Our target today is photoactive yellow protein, a small bacterial light sensor, and what we want to know is what makes an antibody sit well on one face of it. The binder is an Fv: one heavy-chain and one light-chain variable domain. Every structure I describe, and every verdict on binding, comes out of computation; nobody has measured any of it in the lab.

Here are the sequences, with each chain numbered sequentially from its first residue, so these are not standard antibody numbers.

The target: MEMIKFGQDDIENAMADMGDAQIDDLAFGAIQLDETGTILAYNAAEGELTGRSPQDVIGKNFFKDIAPCTDTEEFGGRFREGVANGDLNAMFEYVFDYQMQPTKVKVHMKRAITGDSYWIFVKRV

The starting binder: VH: QVQLQQSGPELVRPGVSVKISCKGSGYDITDAAIHWVKQSHAESLEWIGVITPFFDVTNYNQKFKDKATMTVDISSSTAYLELARLTSEDSAIYYCARKGFGLYGFLYWGQGTLVTVSS VL: DIVMTQTPKFLLVSAGDKVTITCKASQSVINVLTWYQQKPGQSPKLLIYYASKRHAGVPDRFTGSGYGTDFTFTISTVQAEDLAVYFCQQSISPPKTFGGGTKVEIK

A model of the two together, with the target as the first chain:
């Protein structure tokens, strides 16, 4: 497997070619959401970062149930704007602190190539 | 069990507006987007747009942006489609629809609302 | 807009025949393609998602294949109850678009 780098320009194409096991092997967190914020995918690296089990969060709402600390203009607002525009590519820093130790991360939001879904990539800074 | 129940048929004169309802049950309406689809005849399905209640976001097919207005009342679990300045071209069956989990296609459909515009 | 060209528009077949319906996209939709069945007087019913995956409860005689722009839907041994209009739909980019439909009748 070629090393996929956080923030690389063509990451959405790389993700479209990956199976579940390859996504779990990424060195950074990967979360896939639908247009309502429902979690479609949640890889092992994100689970280690946040202390959450991937199978416990899939099907739940990211902003409403799993990470309500992200329901802010800085995070959720950027996602909402991406859904409204049908396109998303944003990179910024954030602090995750809901039911976990406060953790500063770098976030890359990108519209997935596969229709009505969106990637959130996360790495510790 | 997810169900989408639409309002009954409408027979209206040209130039007026109609508002169709779609009540969702068996799920929290903020957990899914509601799509609207027009069927003018048996072989013609057209996507009108989508409303995402949690974010209060709408996306319209450009063809319908001056014709259709989508809203939602979260407290009553009801989505609405309003069609303005009706003409005979607007006579159709209108469906609300919702995706299934992990699908990009519409697993759940309302029963359809027939709108007939007569002169 | 992505144009979905569906052929044929109409099929008259005998029970037991193989039905083949094609759907061609004006640009790649990868595998983000859905097939629906709409029986007379009913709402559309999802049969195939991701171009080739059968939804739960859909009989094995219904299959889908394809990737990119060229997609095929097959009924291996058509039955009287399969009388319907069949549609493809792409969901890779808005506006979501449907094929023009294929009416299948059983003589």
């Amino acid at each position: 497997m070629e090393m996929i780098k956080f923030g690389q320009d063509d990451i959405e194409n790389a993700m479209a070619d990956m199976g579940d096991a390859q996504i779990d092997d990424l060195a950074f967190g990967a979360i896939q959401l639908d247009e309502t914020g429902t979690i479609l995918a949640y890889n092992a690296a994100e689970g280690e970062l946040t202390g959450r089990s991937p199978q416990d969060v899939i099907g739940k709402n990211f902003f409403k149930d799993i990470a309500p600390c992200t329901d802010t203009e800085e995070f959720g607002g950027r996602f909402r704007e991406g859904v409204a525009n049908g396109d998303l590519n944003a990179m910024f820093e954030y602090v995750f602190d809901y039911q976990m130790q406060p953790t500063k991360v770098k976030v890359h939001m990108k519209r997935a190539i596969t229709g009505d879904s969106y990637w959130i990539f996360v790495k510790r800074v | 069990q997810v169900q989408l129940q639409q309002s009954g048929p409408e027979l209206v004169r040209p130039g007026v507006s109609v508002k169709i309802s779609c009540k969702g049950s068996g799920y929290d309406i903020t957990d899914a987007a509601i799509h609207w689809v027009k069927q003018s005849h048996a072989e013609s399905l057209e996507w009108i747009g989508v409303i995402t209640p949690f974010f209060d976001v709408t996306n319209y097919n450009q063809k319908f942006k001056d014709k259709a207005t989508m809203t939602v009342d979260i407290s009553s679990s009801t989505a609405y489609l309003e069609l303005a300045r009706l003409t005979s071209e607007d006579s159709a069956i209108y469906y609300c629809a919702r995706k299934g989990f992990g699908l990009y296609g519409f697993l759940y459909w309302g029963q359809g609302t027939l709108v007939t515009v007569s002169s | 807009d992505i144009v979905m060209t569906q052929t044929p528009k109409f099929l008259l077949v005998s029970a037991g025949d193989k039905v083949t319906i094609t759907c061609k996209a004006s640009q790649s939709v990868i595998n983000v393609l859905t097939w629906y069945q709409q029986k007379p007087g009913q709402s559309p019913k999802l049969l195939i998602y991701y171009a080739s995956k059968r939804h739960a409860g859909v009989p094995d005689r219904f299959t889908g294949s394809g990737y990119g722009t060229d997609f095929t839907f097959t009924i291996s041994t058509v039955q009287a109850e399969d009388l319907a209009v069949y549609f493809c739909q792409q969901s890779i980019s808005p506006p979501k678009t449907f094929g023009g439909g294929t009416k299948v009748e059983i003589k």

Let's look at the site. On the target, strand residues such as T38 and R111 lie beside a helical stretch containing F79, R80, V83 and A84, with loops around them. The surface is mixed. E35 and D116 are acidic, K64 is basic, and F63 and F79 offer aromatic surface. In the starting model, heavy-chain D28, T30 and D31 face target K64, while heavy-chain F55 covers the ground between T36 and R80. Heavy-chain K99 reaches E35 and D116, and light-chain K96 also pairs with D116. This starting binder is our first reference, and each mutant is compared with whichever reference stands at the time.

The first mutant carries three changes: F to L at heavy-chain position 54, I to W at light-chain position 92, and S to N at light-chain position 93. With them, the binder is predicted to bind the target far less tightly, so the reference stays. Before the changes, heavy-chain F54 packs against target F63 and K64, I92 makes a hydrogen bond through its own backbone to target R111, and S93 only grazes R111. Afterwards the model can't place any of the three reliably. Tryptophan's extra bulk may be part of the trouble, but the changes came together and we can't divide the blame.

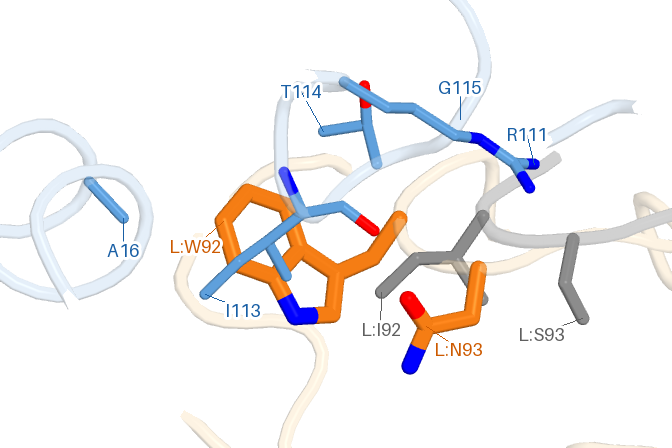
Light-chain I92W and S93N near target R111, I113 and T114, with the old side chains in gray, the new ones in orange and the target's residues in blue. Here and below, any dashes link polar atoms that lie close in one sampled model; the text goes by what most predictions agree on, which may be fewer bonds.

Next, T to I at heavy-chain position 52, F to I at heavy-chain position 55, and K to F at light-chain position 96. Engineered into the reference, this trio is predicted to loosen binding severely, and we don't keep it. In the reference, T52 rests on target E35 and T36, F55 covers T36, F63, F79 and R80, and K96 forms a salt bridge with D116. The mutant's interface is not predicted with any confidence. Losing a positive charge opposite D116 and an aromatic ring beside F63 and F79 could both hurt, though this mutant can't separate them.

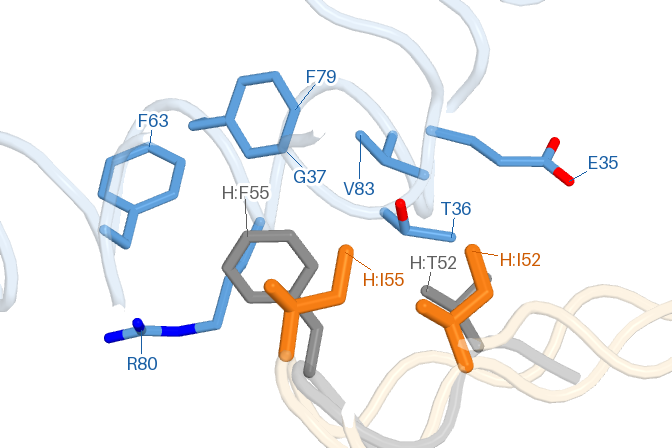
Heavy-chain T52I and F55I, drawn with target residues including E35, T36, F63, F79 and R80.

Now a single change, K to V at light-chain position 96. Relative to the reference, it is predicted to disfavor complex formation strongly, and the reference holds. The lysine's salt bridge with target D116 is what's at stake. Valine is uncharged and can't form one, and the model finds no dependable placement for it. The likely reason is simply that lost charge pairing.

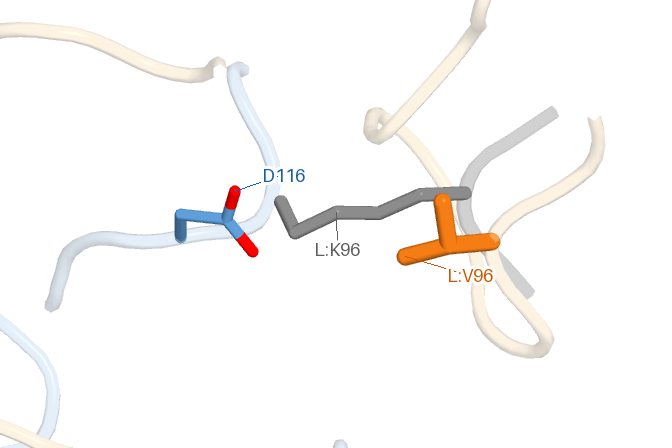
Light-chain K96V beside target D116.

Over to the heavy chain, with K to S at position 99. Relative to the reference, this makes the predicted interaction with the target much weaker, so it is dropped. K99 bridges two acids on the target, E35 and D116. Serine is short and neutral, and its position in the mutant is unresolved. Again, my inference is that acidic ground left without its positive partner is costly.

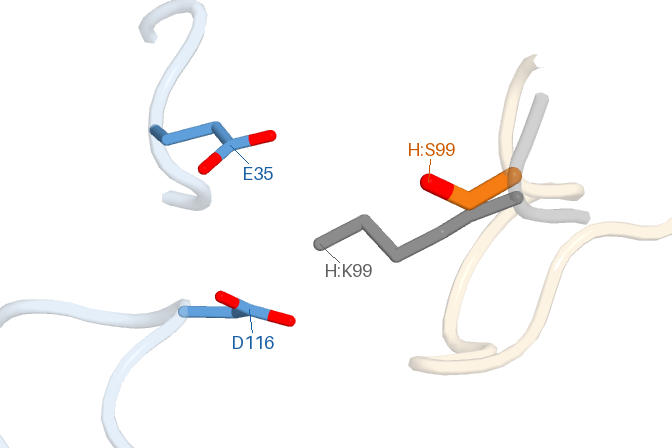
Heavy-chain K99S beside target E35 and D116.

Here is T to I at heavy-chain position 52 again, this time alone. Following this change, the binder is predicted to bind the target more strongly, and it becomes the new reference. The isoleucine covers the same two target residues as the threonine did, E35 and T36, while heavy-chain V57 gives up its contact with target V83. A plausible reason is that isoleucine offers more nonpolar surface at the same spot. It also suggests that T52I was not what sank the earlier trio.

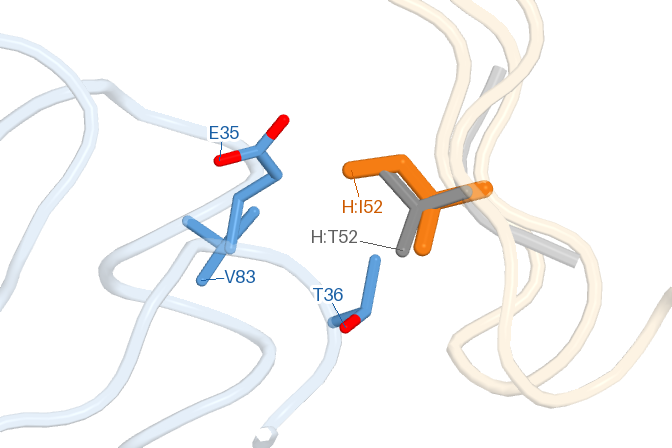
Heavy-chain T52I with target E35, T36 and V83.

With I52 in place, we try A to R at heavy-chain position 33. With this change, the binder appears, in the prediction, to bind far less tightly, and the reference is unchanged. A33 is a small residue resting against target E35. On charge alone, arginine ought to like that glutamate, yet the model can't settle on a pose. Size is the likelier culprit: there may be no room here for a long side chain.

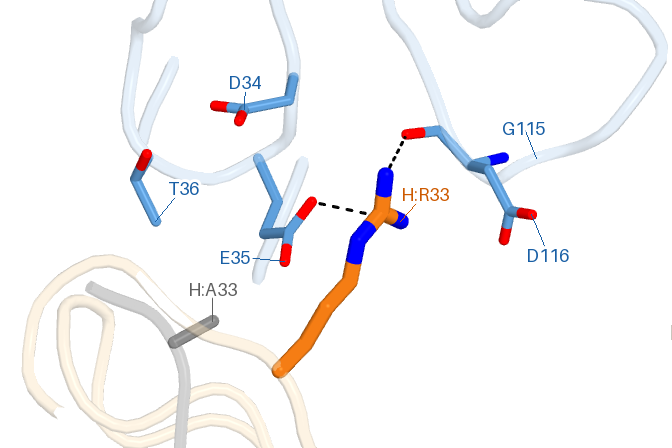
Heavy-chain A33R, drawn with target D34, E35, T36, G115 and D116.

Then F to D at heavy-chain position 55. Engineered into the reference, it is predicted to loosen binding drastically, and it goes no further. The phenylalanine spreads over target T36, F63, F79 and R80. Aspartate is small and charged, and its placement is uncertain. R80 might welcome an acid, but that evidently doesn't compensate in the model, probably because the nonpolar cover over the two target phenylalanines is gone.

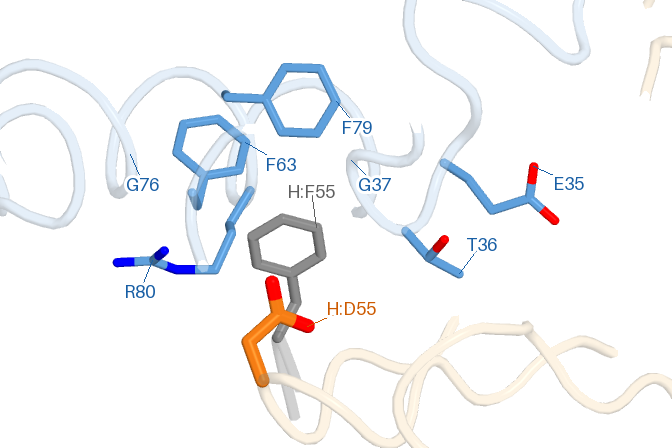
Heavy-chain F55D with target residues including T36, F63, F79 and R80.

Moving to the light chain, P to L at position 95. Relative to the reference, this is predicted to leave complex formation about where it was, and the reference is kept. Neither the proline nor the leucine has a lasting contact with the target, which fits the flat result. A few contacts do appear elsewhere, among them a hydrogen bond from heavy-chain H35 to target E35, but they bring no clear predicted gain.

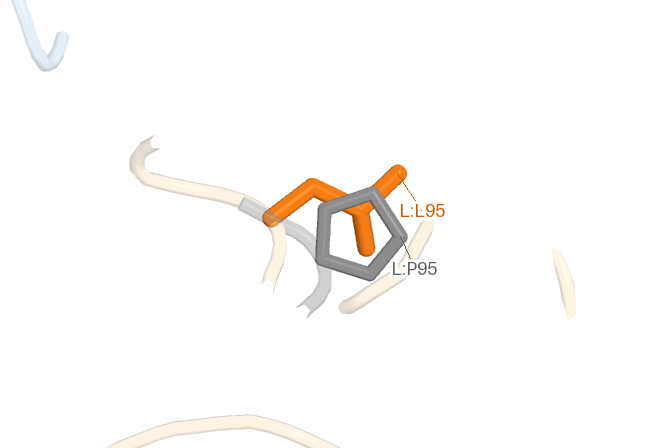
Light-chain P95L, with no target residue close enough to be drawn.

The next mutant combines D to R at heavy-chain position 28, D to P at heavy-chain position 31, and I to L at light-chain position 92. Relative to the reference, it makes the predicted interaction much weaker, and we leave it behind. Both aspartates form salt bridges with target K64, and I92 uses its backbone to hydrogen-bond R111. None of the replacements is confidently placed. Taking two negative charges away from a lysine, and adding a positive one, is a reasonable suspect, but the three changes can't be untangled.

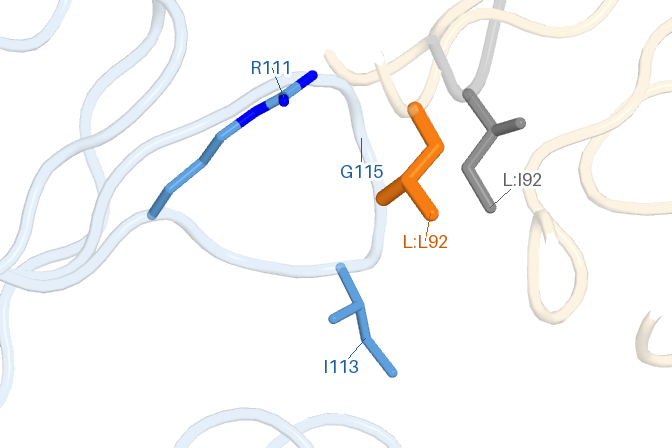
Light-chain I92L with target R111, I113 and G115.

Another triple: F to L at heavy-chain position 54, Y to R at heavy-chain position 104, and P to R at light-chain position 94. Following these changes, the binder is predicted to bind the target more strongly, and all three go into the new reference. L54 keeps its contact with target K64 but loses F63. Y104 had a rich set of contacts around target T114 to S117, and R104 holds none of them steadily. Light-chain R94, where the proline had merely brushed R111, now forms a salt bridge with target E35 and hydrogen bonds to the backbone of V83 and A84. Heavy-chain H35 also gains a hydrogen bond to E35, while K99 keeps D116 but loses E35. The new arginine contacts are an attractive explanation, but no mutant isolates them.

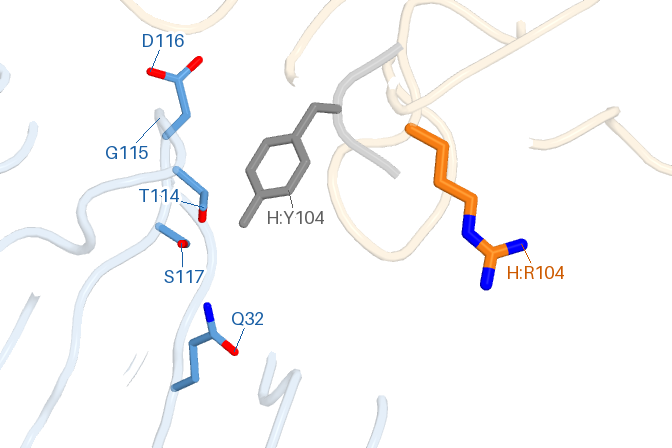
Heavy-chain Y104R with target Q32, T114, G115, D116 and S117.

On this new reference, T to Q at heavy-chain position 30. With it, the binder is predicted to bind less tightly, so the change is not carried forward. T30 hydrogen-bonds target K64; the glutamine has no steady contact, and L54 also drops away from K64. Meanwhile K99 regains E35 and R104 picks up T114 and G115. Weaker engagement of K64 may contribute, but with gains and losses this mixed, the contacts don't fully explain the result.

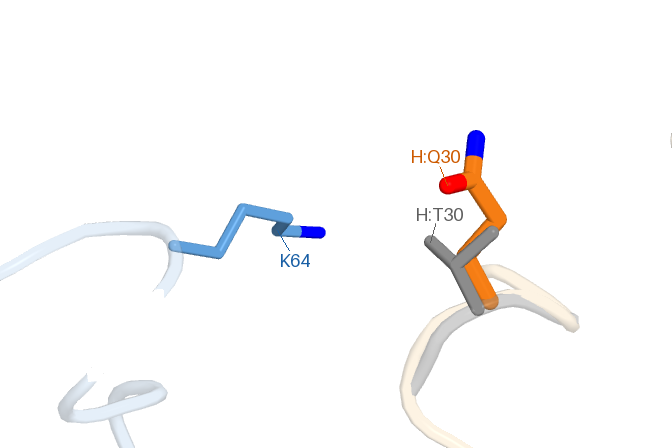
Heavy-chain T30Q beside target K64.

Next door, D to R at heavy-chain position 31. Engineered into the reference, this is predicted to preserve binding at about the same level, and the reference remains. It's a full charge reversal. The aspartate's salt bridge with target K64 disappears, along with the K64 contacts of heavy-chain D28 and T30, but the arginine finds an acid of its own, target D65. That swap of partners may be what balances the books.

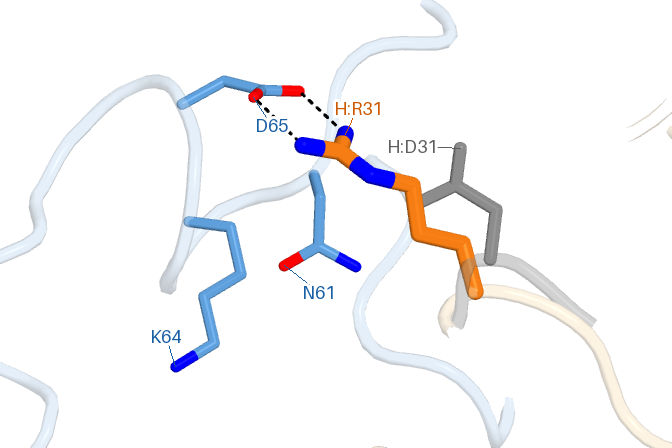
Heavy-chain D31R with target N61, K64 and D65.

On the light chain, V to D at position 32. Relative to the reference, it is predicted to disfavor complex formation, and we don't adopt it. V32 packs against target T114; D32 instead hydrogen-bonds the backbone of G115. Heavy-chain L54 and L103 lose their contacts with K64 and D116, respectively. Putting a charged side chain where a small nonpolar one sat probably costs more than the new hydrogen bond returns.

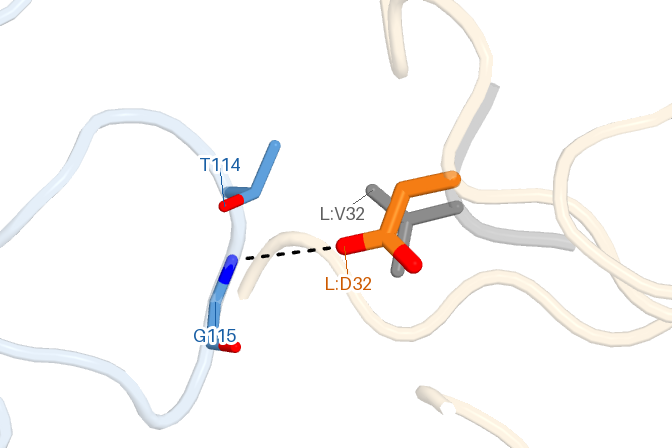
Light-chain V32D with target T114 and G115.

Now a gentle one, D to E at heavy-chain position 28. Relative to the reference, it makes the predicted interaction neither clearly stronger nor clearly weaker, and the reference stands. The aspartate's salt bridge with target K64 fades to a glancing touch. Glutamate keeps the negative charge, which may be why so little changes overall.

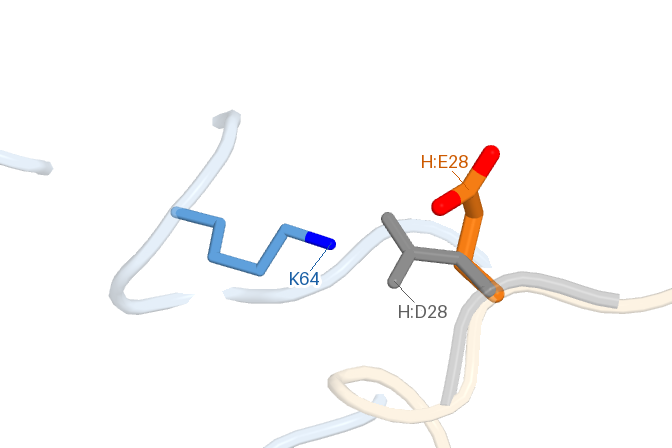
Heavy-chain D28E beside target K64.

Then H to W at heavy-chain position 35. Following this change, the binder is predicted to bind more weakly, so histidine stays. H35 hydrogen-bonds target E35, whereas tryptophan only skims E35 and D116. Salt bridges from K99 to E35 and from light-chain R94 to D116 appear, without rescuing the prediction. Tryptophan's bulk, together with the lost hydrogen bond, is a fair guess at the cause.

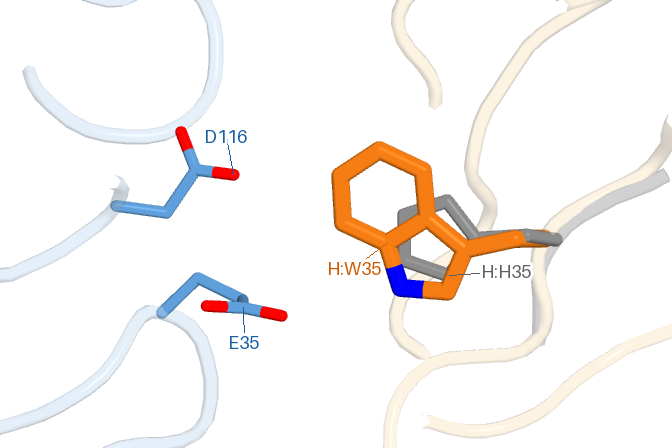
Heavy-chain H35W with target E35 and D116.

Back to heavy-chain position 33, this time A to I. With this change, the binder is predicted to bind the target far less tightly, and alanine is retained. On paper the isoleucine does well locally, touching target T36 as well as E35. But the K64 contacts of D28 and T30 vanish, and so does H35's bond to E35. As with arginine here, extra size seems the simplest explanation.

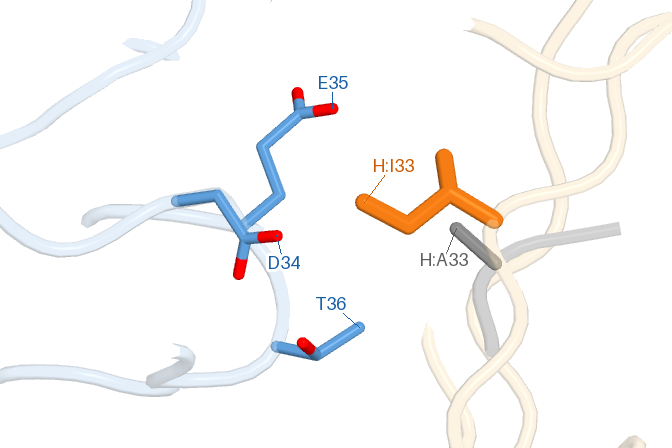
Heavy-chain A33I with target D34, E35 and T36.

And a heavy-chain triple: A to R at position 33, F to R at position 101, and G to V at position 102. Engineered into the reference, it is predicted to loosen binding severely, and the reference is kept. F101 packs on target T38, L40 and G59, A33 sits on E35, and G102 is only marginally in touch with L40. The mutant offers no trustworthy arrangement for any of them. A33R alone was already very damaging on the earlier reference, so this tells us little about the other two.

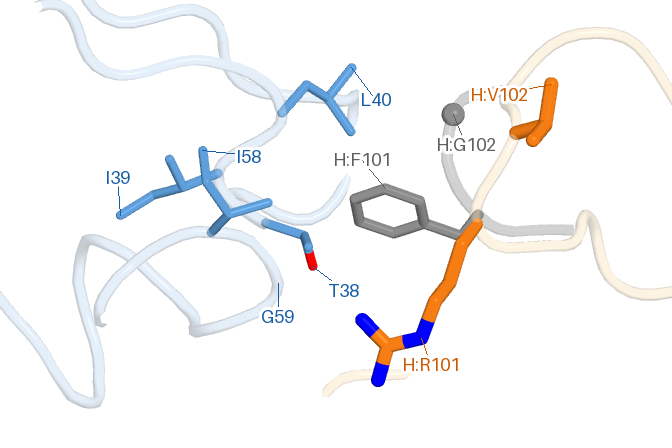
Heavy-chain F101R and G102V, with the mutant laid onto the earlier design's pose near target T38, I39, L40, I58 and G59.

So the design left standing carries T52I, F54L and Y104R in the heavy chain and P94R in the light chain. It is predicted to bind far better than the starting binder, with a confidently modelled interface.

The final binder: VH: QVQLQQSGPELVRPGVSVKISCKGSGYDITDAAIHWVKQSHAESLEWIGVIIPLFDVTNYNQKFKDKATMTVDISSSTAYLELARLTSEDSAIYYCARKGFGLRGFLYWGQGTLVTVSS VL: DIVMTQTPKFLLVSAGDKVTITCKASQSVINVLTWYQQKPGQSPKLLIYYASKRHAGVPDRFTGSGYGTDFTFTISTVQAEDLAVYFCQQSISRPKTFGGGTKVEIK

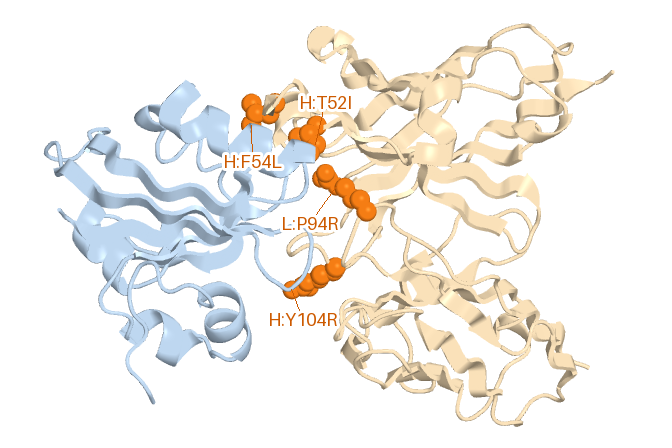
The whole final complex, with the target in pale blue, the binder in pale orange, and the side chains that differ from the start as orange spheres.

What does this target want from a binder, as far as the predictions go? First, positive charge facing its acids. Heavy-chain K99 and light-chain K96 both pair with D116, and neutral replacements at either position are predicted to be very costly. Light-chain R94 adds a link to E35, though it arrived with two other changes, so its own worth is unproven.

Second, nonpolar cover in the right places. Heavy-chain I52 suits E35 and T36 better than threonine does, and that change was tested alone. Heavy-chain F55 looks best left as a large aromatic: aspartate fails by itself, while isoleucine failed only in company. Light-chain V32 favors a small nonpolar side chain over an acid.

Third, restraint on size. Heavy-chain position 33 wants alanine, since both arginine and isoleucine fail there, and heavy-chain H35 is favored over tryptophan.

Around K64 the picture is more forgiving. Heavy-chain D28 tolerates glutamate, and D31 tolerates arginine, which finds D65 instead. T30 is still preferred to glutamine. Light-chain position 95 makes no steady contact and looks free to vary, at least to leucine.

Some positions stay open. Light-chain I92 and heavy-chain F101 were changed only in mixed company, and heavy-chain L54 appears in both a failed set and the successful one. The predictions favor keeping the charge pairs, the aromatic at 55 and the small residue at 33, and testing the rest one change at a time.